A nanobody against an HPt domain-containing protein

The starting design was a 123-residue nanobody that sat against the helices of an HPt domain-containing protein from Ruegeria profundi, gripping them mainly with its CDR3 loop. Every structure and outcome here was computed, and none was measured in a laboratory.

Target sequence: MADLPLDADIFDTLQDTMGEGFVEDLVNTFLEEAPGLIKEMKAAMVVGDADKFRRGAHSLKSNANVFGATDLAKQARQLELGGLNSDNGPQIEALEDRYAEASAALIEWRDG

Starting nanobody: QVQLVESGGGLVQAGGSLRLSCAASGATSSLRIVTWFRQAPGKEREFVAAVNLRDGSTTYLPSVKGRFTISRDNAKNTVYLQMSSLKPEDTAVYYCGGVAVTRDGFFEFKFYWGQGTQVTVSS

In silico complex, binder last:
Amino acid sequence: MADLPLDADIFDTLQDTMGEGFVEDLVNTFLEEAPGLIKEMKAAMVVGDADKFRRGAHSLKSNANVFGATDLAKQARQLELGGLNSDNGPQIEALEDRYAEASAALIEWRDG
Amino acid sequence: QVQLVESGGGLVQAGGSLRLSCAASGATSSLRIVTWFRQAPGKEREFVAAVNLRDGSTTYLPSVKGRFTISRDNAKNTVYLQMSSLKPEDTAVYYCGGVAVTRDGFFEFKFYWGQGTQVTVSS
């Protein structure tokens, strides 16, 4: 399996249906808004709000799949299905690592 | 939830014109951008045109620029693709697509697709 942060087939299909300019707009929106989803999940952990934790994970998974950020989507799915538990600290750290990888690839595509 | 329905396809001779419609219904206030793309048999999907519903900006595939015009009628929740100077290579199924951004709690992209309408340009 390729180690690329973005699935090329998914990302190319997005460009073929929406155009590069529109995809750039989606990328900018994702980069602006996705950190807020992670912040909301962390806040939900602190107060024990399992529903908000799951919903934040769900939205991040869905948004990551738009761009083919499949490793990010997979980590988000694991958090969505597993919910609040004692392993959430390391799980959120892994999620942040996958987000950093995906965001770097999107920025490289946009700016390159 | 949004539904998109295309209409206006058909058979036309080269040099002719058609106007495609993409009628949107449902929670249309969340729609941000509407796009047209097309696919001919044996070929990959190809972006044609898009309009940003917030600021009215448009983009076009270079090979259709000057021949096709995307426009909207907000009162009817409808986006049009006016196609002029049609060529046999424009023959394809044309699809309307839409992207909504929701923030009812959690930020999320929502994508919607029409069923497609056939455009056939005879030489």

Numbering ran sequentially along each chain, without an antibody scheme. In the binder's CDR3, F106, F107, F109 and F111 covered a largely hydrophobic stretch of the target, while R103 formed a salt bridge with target E33 and E108 hydrogen-bonded to target S59 and S62. CDR1 and the framework met a neighbouring patch, from target D16 to F22. Each step was built on and compared with the best design so far, the parent sequence, which was replaced only when predicted affinity rose.

Step 1. F106I/F107N made predicted affinity fall sharply. In the parent sequence, F106 had rested on target L37, E40, K52, R55 and G56, and F107 had lain against target T29, F30, E33, L37 and N63. The variant could not be placed reliably, so its contacts were unknown. Trading two broad CDR3 rings for a smaller branched chain and a polar amide probably removed too much hydrophobic surface.

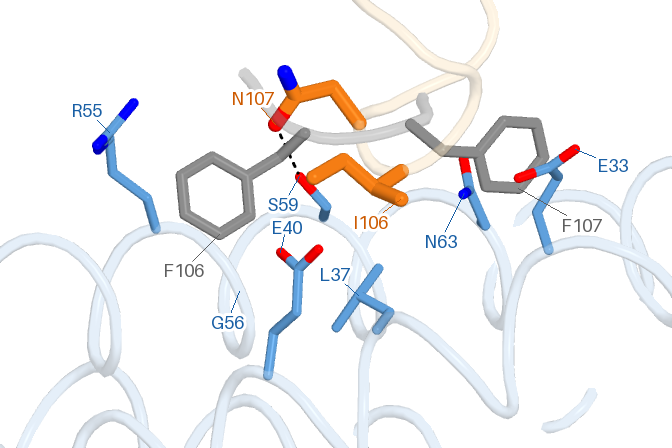
F106I/F107N near target E33, L37, R55 and N63, with old side chains in gray, new ones in orange and target residues in blue. The close-ups each come from a single predicted structure, whose polar contacts are dashed; the text goes by what most predictions agree on, which may be fewer bonds.

Step 2. With G105L/F109G, predicted affinity fell steeply. Binder G105 had made no lasting contact, but F109 had nestled among target L26, T29, F30, N63, V66 and F67. No dependable binding mode emerged. Glycine would leave that hollow empty, although leucine at position 105 may also have distorted the loop.

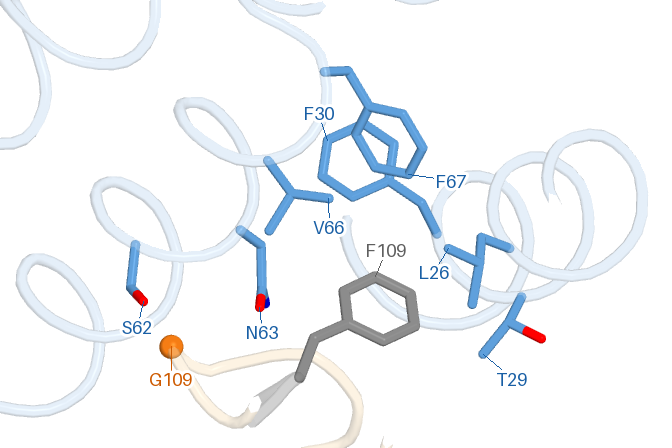
F109G near target L26, F30, V66 and F67, with the variant laid onto the earlier design's pose.

Step 3. R32E/T35G, both in CDR1, lowered predicted affinity. Position 32 only grazed target T29 with either side chain. Binder T35 had hydrogen-bonded to the backbone of target T17 and leaned on target M18, and glycine did neither. Binder F47 also lost its backbone hydrogen bond to target D16. Despite some new packing by binder I33 and F37, this patch seemed less securely held.

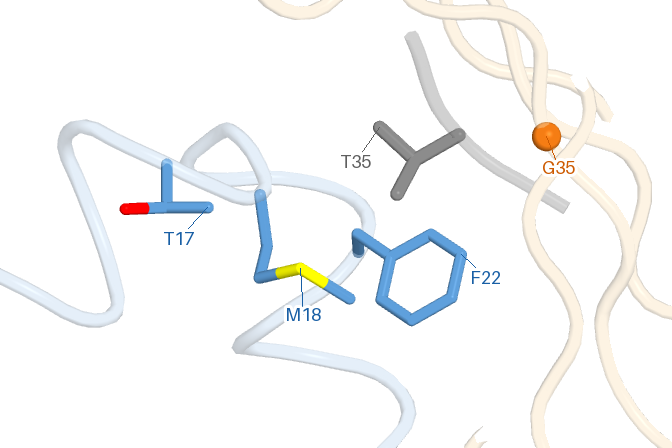
T35G beside target T17, M18 and F22.

Step 4. For R103K/F109I, predicted affinity fell. The lysine preserved the salt bridge to target E33. The isoleucine kept a backbone hydrogen bond to target N63 and still reached target V66 and F67, but no longer covered target L26, T29 or F30. That made position 109 the likelier cause, with a shorter side chain filling only part of the hollow.

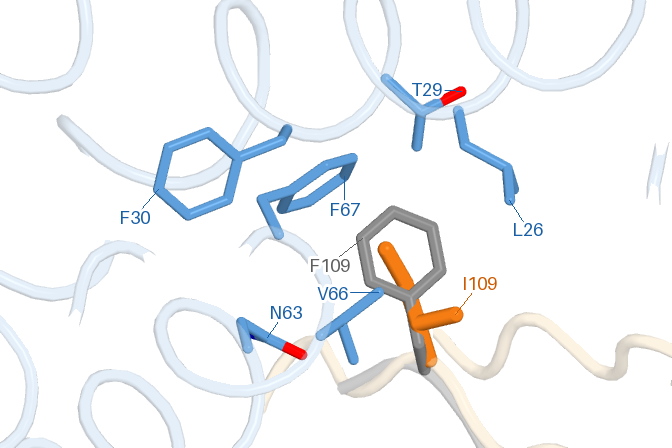
F109I among target L26, T29, F30, V66 and F67.

Step 5. R32I/F111I left predicted affinity about level, and the parent sequence stayed. Binder I32 merely brushed target L26. At the end of CDR3, F111 had touched target L14, M18, L26 and V66, of which isoleucine retained only V66. Binder F107 and F109 also shed some packing. These losses did not explain the even result, which suggested that position 111 could accept a smaller hydrophobic residue.

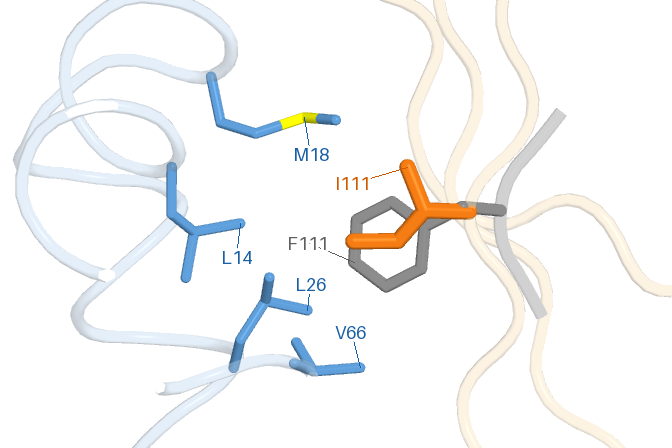
F111I with target L14, M18, L26 and V66.

Step 6. I33F/F111E brought a fall in predicted affinity. The new CDR1 ring extended from target F22 to D25 and L26, and binder R32 gained salt bridges to target E32 and E33. However, binder E111 scarcely reached target M18, and binder T35 lost its hydrogen bond. A carboxylate was probably a poor match for the greasy surface that F111 had covered, though the larger residue at position 33 may have shifted the fit too.

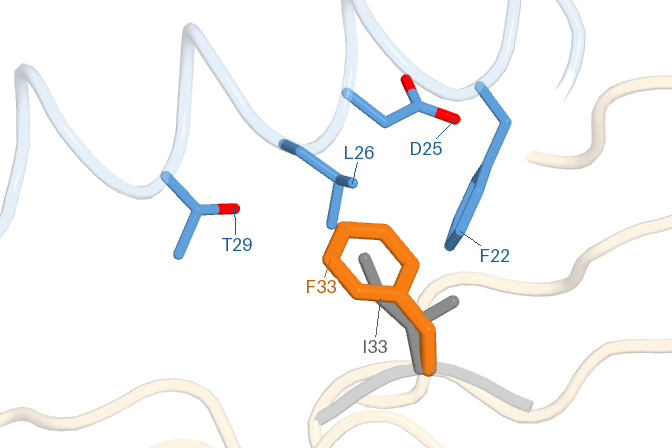
I33F near target F22, D25 and L26, with the old binder laid onto the new pose.

Step 7. After F106V/F107Y, predicted affinity fell a long way. The original rings had both lain on target L37, and the variant settled into no trustworthy pose. Valine offered much less surface, while tyrosine added a hydroxyl that may have lacked room or a partner. Either could have unseated the loop.

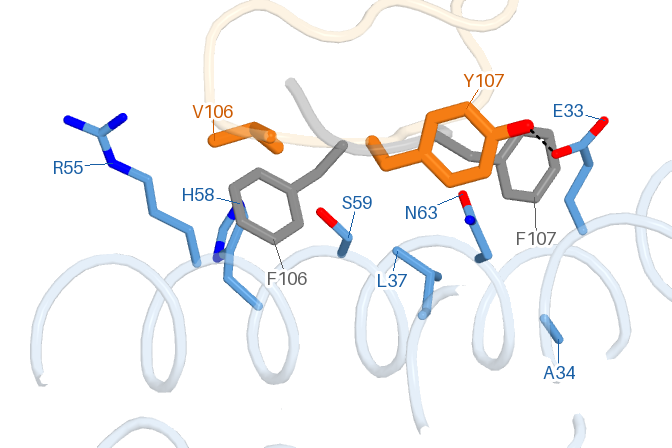
F106V/F107Y near target E33, L37, R55 and N63.

Step 8. T35P/E108L caused a large fall in predicted affinity. Proline in CDR1 lost the threonine's hold on target T17 and M18, and may have strained the local backbone. Leucine in CDR3 touched target S59 but could not replace the glutamate's hydrogen bonds to target S59 and S62. Polar anchors had thus gone from two separate parts of the interface.

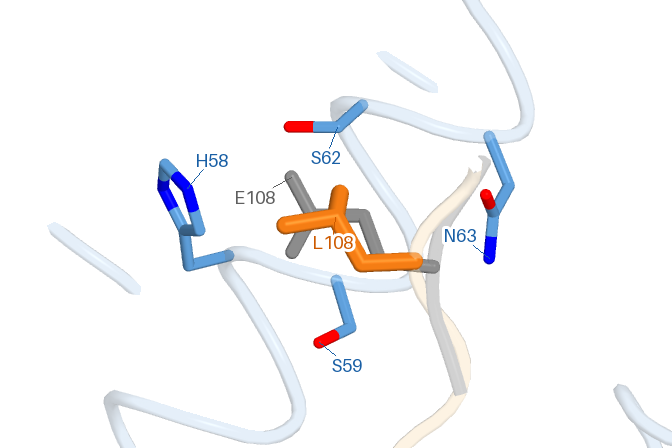
E108L beside target H58, S59, S62 and N63.

Step 9. With R32Y/T59K, predicted affinity rose, and the variant became the parent sequence. Where binder R32 had only skimmed target T29, tyrosine hydrogen-bonded to it and lay against target L26. In CDR2, T59 had made no consistent contact, whereas lysine reached target F22. Both mutations added contact at the rim while sparing CDR3, and either may have supplied the gain.

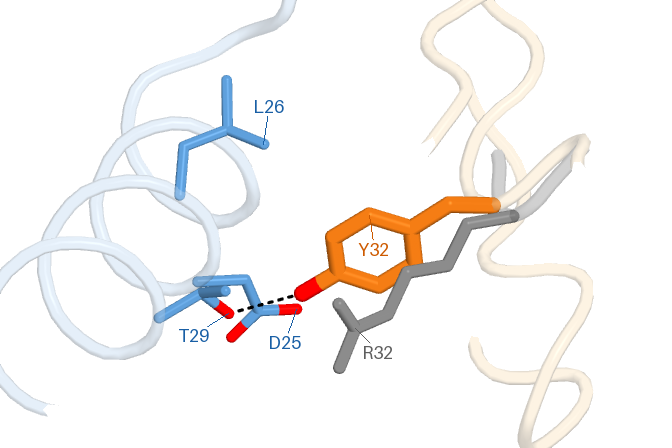
R32Y near target D25, L26 and T29.

Step 10. Y32D/S57E raised predicted affinity, and both mutations were carried forward. The aspartate gave up the tyrosine's contacts with target L26 and T29. In CDR2, a serine that had grazed target F22 became a glutamate close to the like charge of target D25. Binder F107 did gain packing on target A34, but the contacts offered no convincing explanation for the rise.

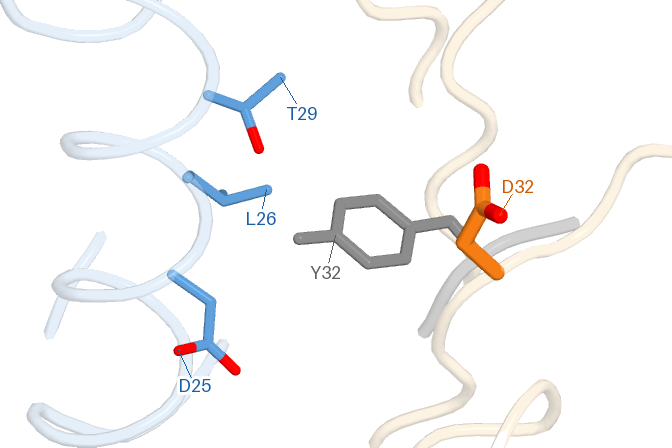
Y32D near target D25, L26 and T29.

Step 11. For D32W/R54K/K59D/K110I, predicted affinity rose, giving a new parent sequence. Tryptophan restored contact from CDR1, lying across target D25 and L26. Binder D59 stayed on target F22, although it lost the lysine's contact with target G21, and positions 54 and 110 remained out of steady contact. In the framework, R45 picked up target D16 and a hydrogen bond to target T17. The broad indole was a plausible contributor, but the four mutations could not be separated.

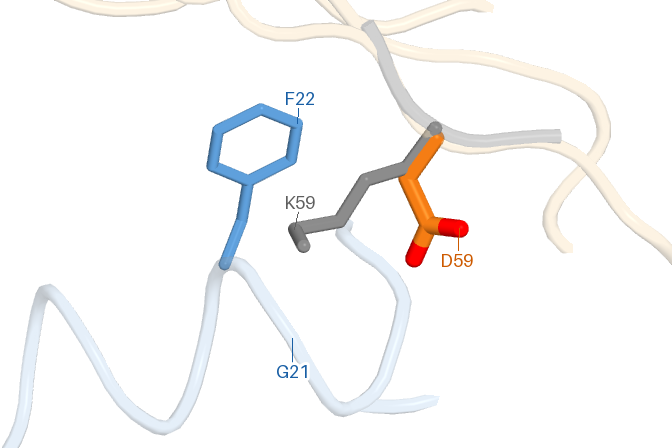
K59D beside target G21 and F22.

Step 12. N52L/R103K/F106Q/E108Y sent predicted affinity far down. Leucine in CDR2 touched target F22, as asparagine had. In CDR3, K103 lost the salt bridge to target E33, Q106 retained only target R55 from the ring's footprint, and Y108 rested on target S59 without the glutamate's hydrogen bonds. Lysine had kept that bridge in step 4, so its loss here probably reflected a wider disturbance of the loop.

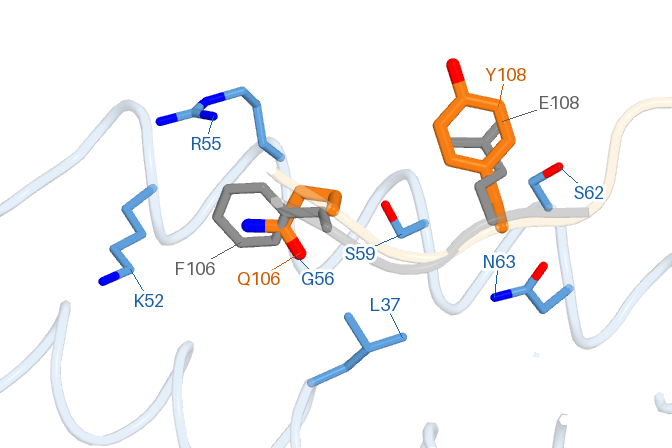
F106Q/E108Y near target L37, K52, R55, S59 and S62.

Step 13. With I33L/F107W, predicted affinity fell. In CDR1, leucine kept target M18 and F22 and added L26. In CDR3, tryptophan kept all the phenylalanine's partners and added target A34. Elsewhere, binder R45 and D59 lost contacts. The local gains did not account for the result, though the altered shapes may have nudged the nanobody out of its best seating.

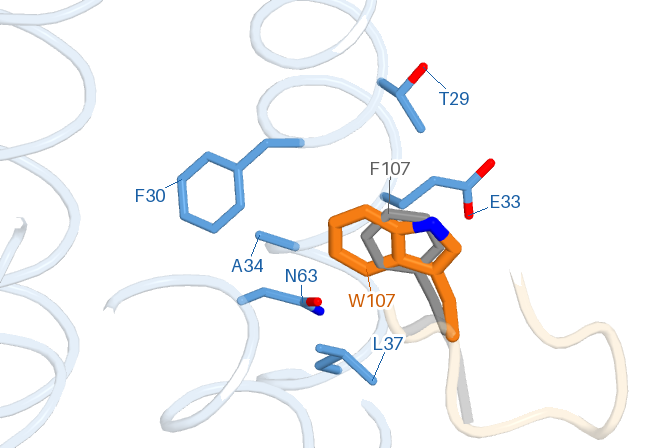
F107W among target T29, F30, E33, A34, L37 and N63.

Step 14. V51F/E57Q/F107L/F109H drove predicted affinity steeply down. The new CDR2 residues only brushed target F22, and Q57 removed the like-charge pairing with target D25. In CDR3, L107 no longer reached target F30 or L37, while H109 hydrogen-bonded to target N63 but let go of target L26, F30, V66 and F67. New hydrogen bonds apparently could not make up for so much lost hydrophobic packing.

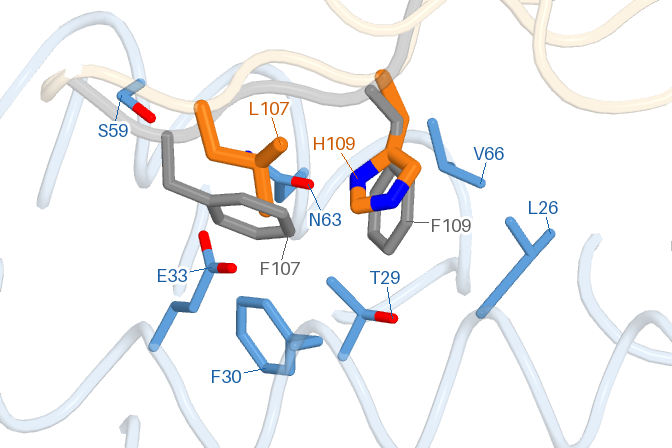
F107L/F109H near target L26, T29, F30, N63 and V66.

Step 15. I33V/E108F lowered predicted affinity. The shorter CDR1 valine held target F22 but lost M18. The CDR3 phenylalanine lay over target H58, S59 and S62, with no way to reproduce the glutamate's hydrogen bonds. As in steps 8 and 12, the serines seemed better served by a polar partner, although the valine may have shared the cost.

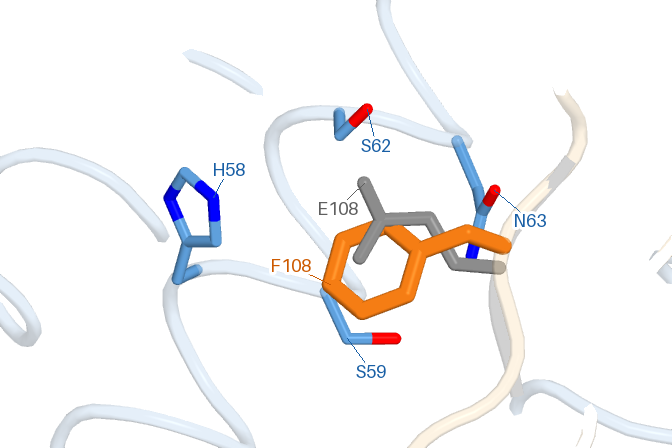
E108F beside target H58, S59 and S62.

Step 16. Following F106Y/F111N, predicted affinity fell heavily. The tyrosine sat on target H58, S59 and S62, away from the phenylalanine's site around target L37 and K52. The asparagine made no lasting contact where F111 had met target L14, L26 and V66. Added polarity at both ends of this CDR3 segment may have pushed it out of register.

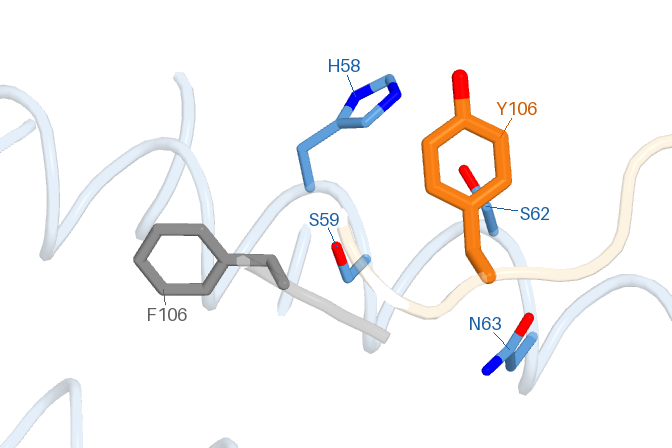
F106Y near target H58, S59 and S62, with the old binder laid onto the new pose.

Step 17. V34M/K54R made no appreciable difference to predicted affinity and was not kept. Neither position, in CDR1 and CDR2 respectively, steadily touched the target before or after. Binder R45 lost its contacts with target D16 and T17, as it had in steps 12 to 16, so that loss alone was unlikely to explain those falls.

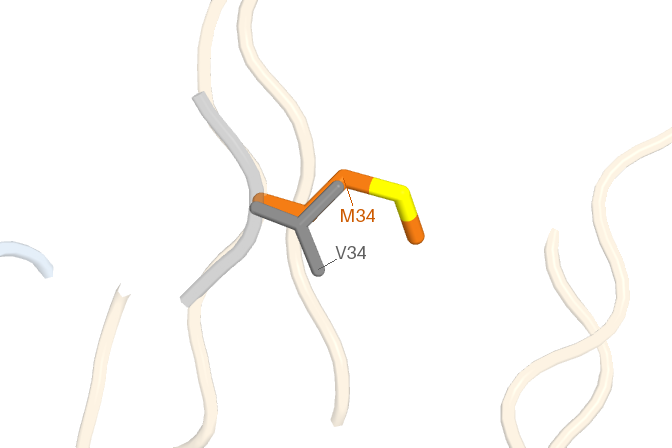
V34M, with no target residue close enough to be drawn.

Step 18. T35K/E108M produced a large fall in predicted affinity. The CDR1 lysine kept the hydrogen bond to the backbone of target T17, added another to that residue and still touched target M18. The CDR3 methionine lay on target S59 and S62 without hydrogen-bonding to them. Losing those bonds fitted the other results at position 108, but a long, charged side chain at position 35 may also have been hard to accommodate.

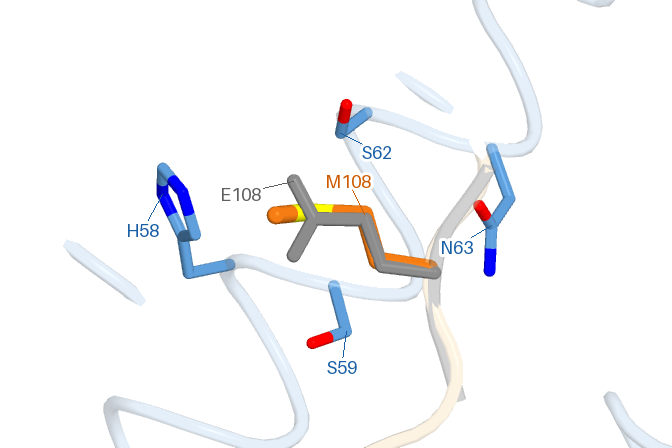
E108M beside target H58, S59, S62 and N63.

The best design overall came from step 11, with a confidently modelled interface and a predicted affinity far above that of the start. Its net mutations were R32W/R54K/S57E/T59D/K110I.

Final nanobody: QVQLVESGGGLVQAGGSLRLSCAASGATSSLWIVTWFRQAPGKEREFVAAVNLKDGETDYLPSVKGRFTISRDNAKNTVYLQMSSLKPEDTAVYYCGGVAVTRDGFFEFIFYWGQGTQVTVSS

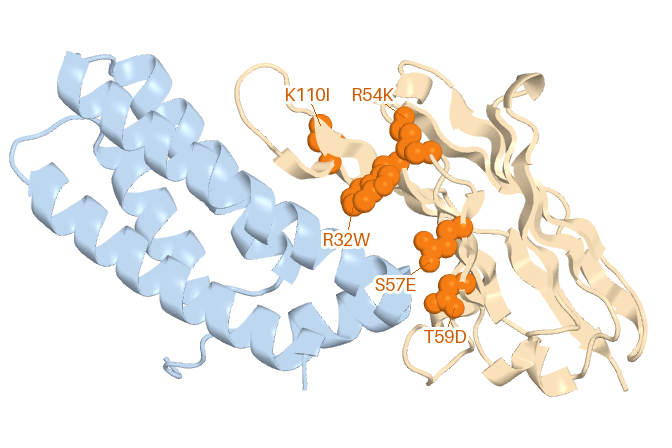
The final complex, with the target in pale blue, the binder in pale orange and side chains that differ from the start as orange spheres.

What did this target want from a binder? No mutation was tried alone, so the answer rested on recurring patterns. Above all, the predictions favored phenylalanines at binder positions 106, 107 and 109, covering the target from L37 and K52 across F30 to V66 and F67. Every variant that replaced one lost predicted affinity, even with another aromatic residue. Binder position 111 appeared to need a hydrophobic side chain, with isoleucine tolerated and glutamate or asparagine best avoided.

Around that core, the predictions favored binder E108 for hydrogen bonding to target S59 and S62, a positive residue at position 103 facing target E33, and a compact I33 and T35 against target T17, M18 and F22. Hydrophobic or aromatic replacements at position 108, and glycine, proline or lysine at position 35, appeared only in variants whose predicted affinity fell. The room for improvement lay mainly at the rim, around binder positions 32, 57 and 59. The best combination put tryptophan at position 32, over target D25 and L26, although no single chemistry seemed required there.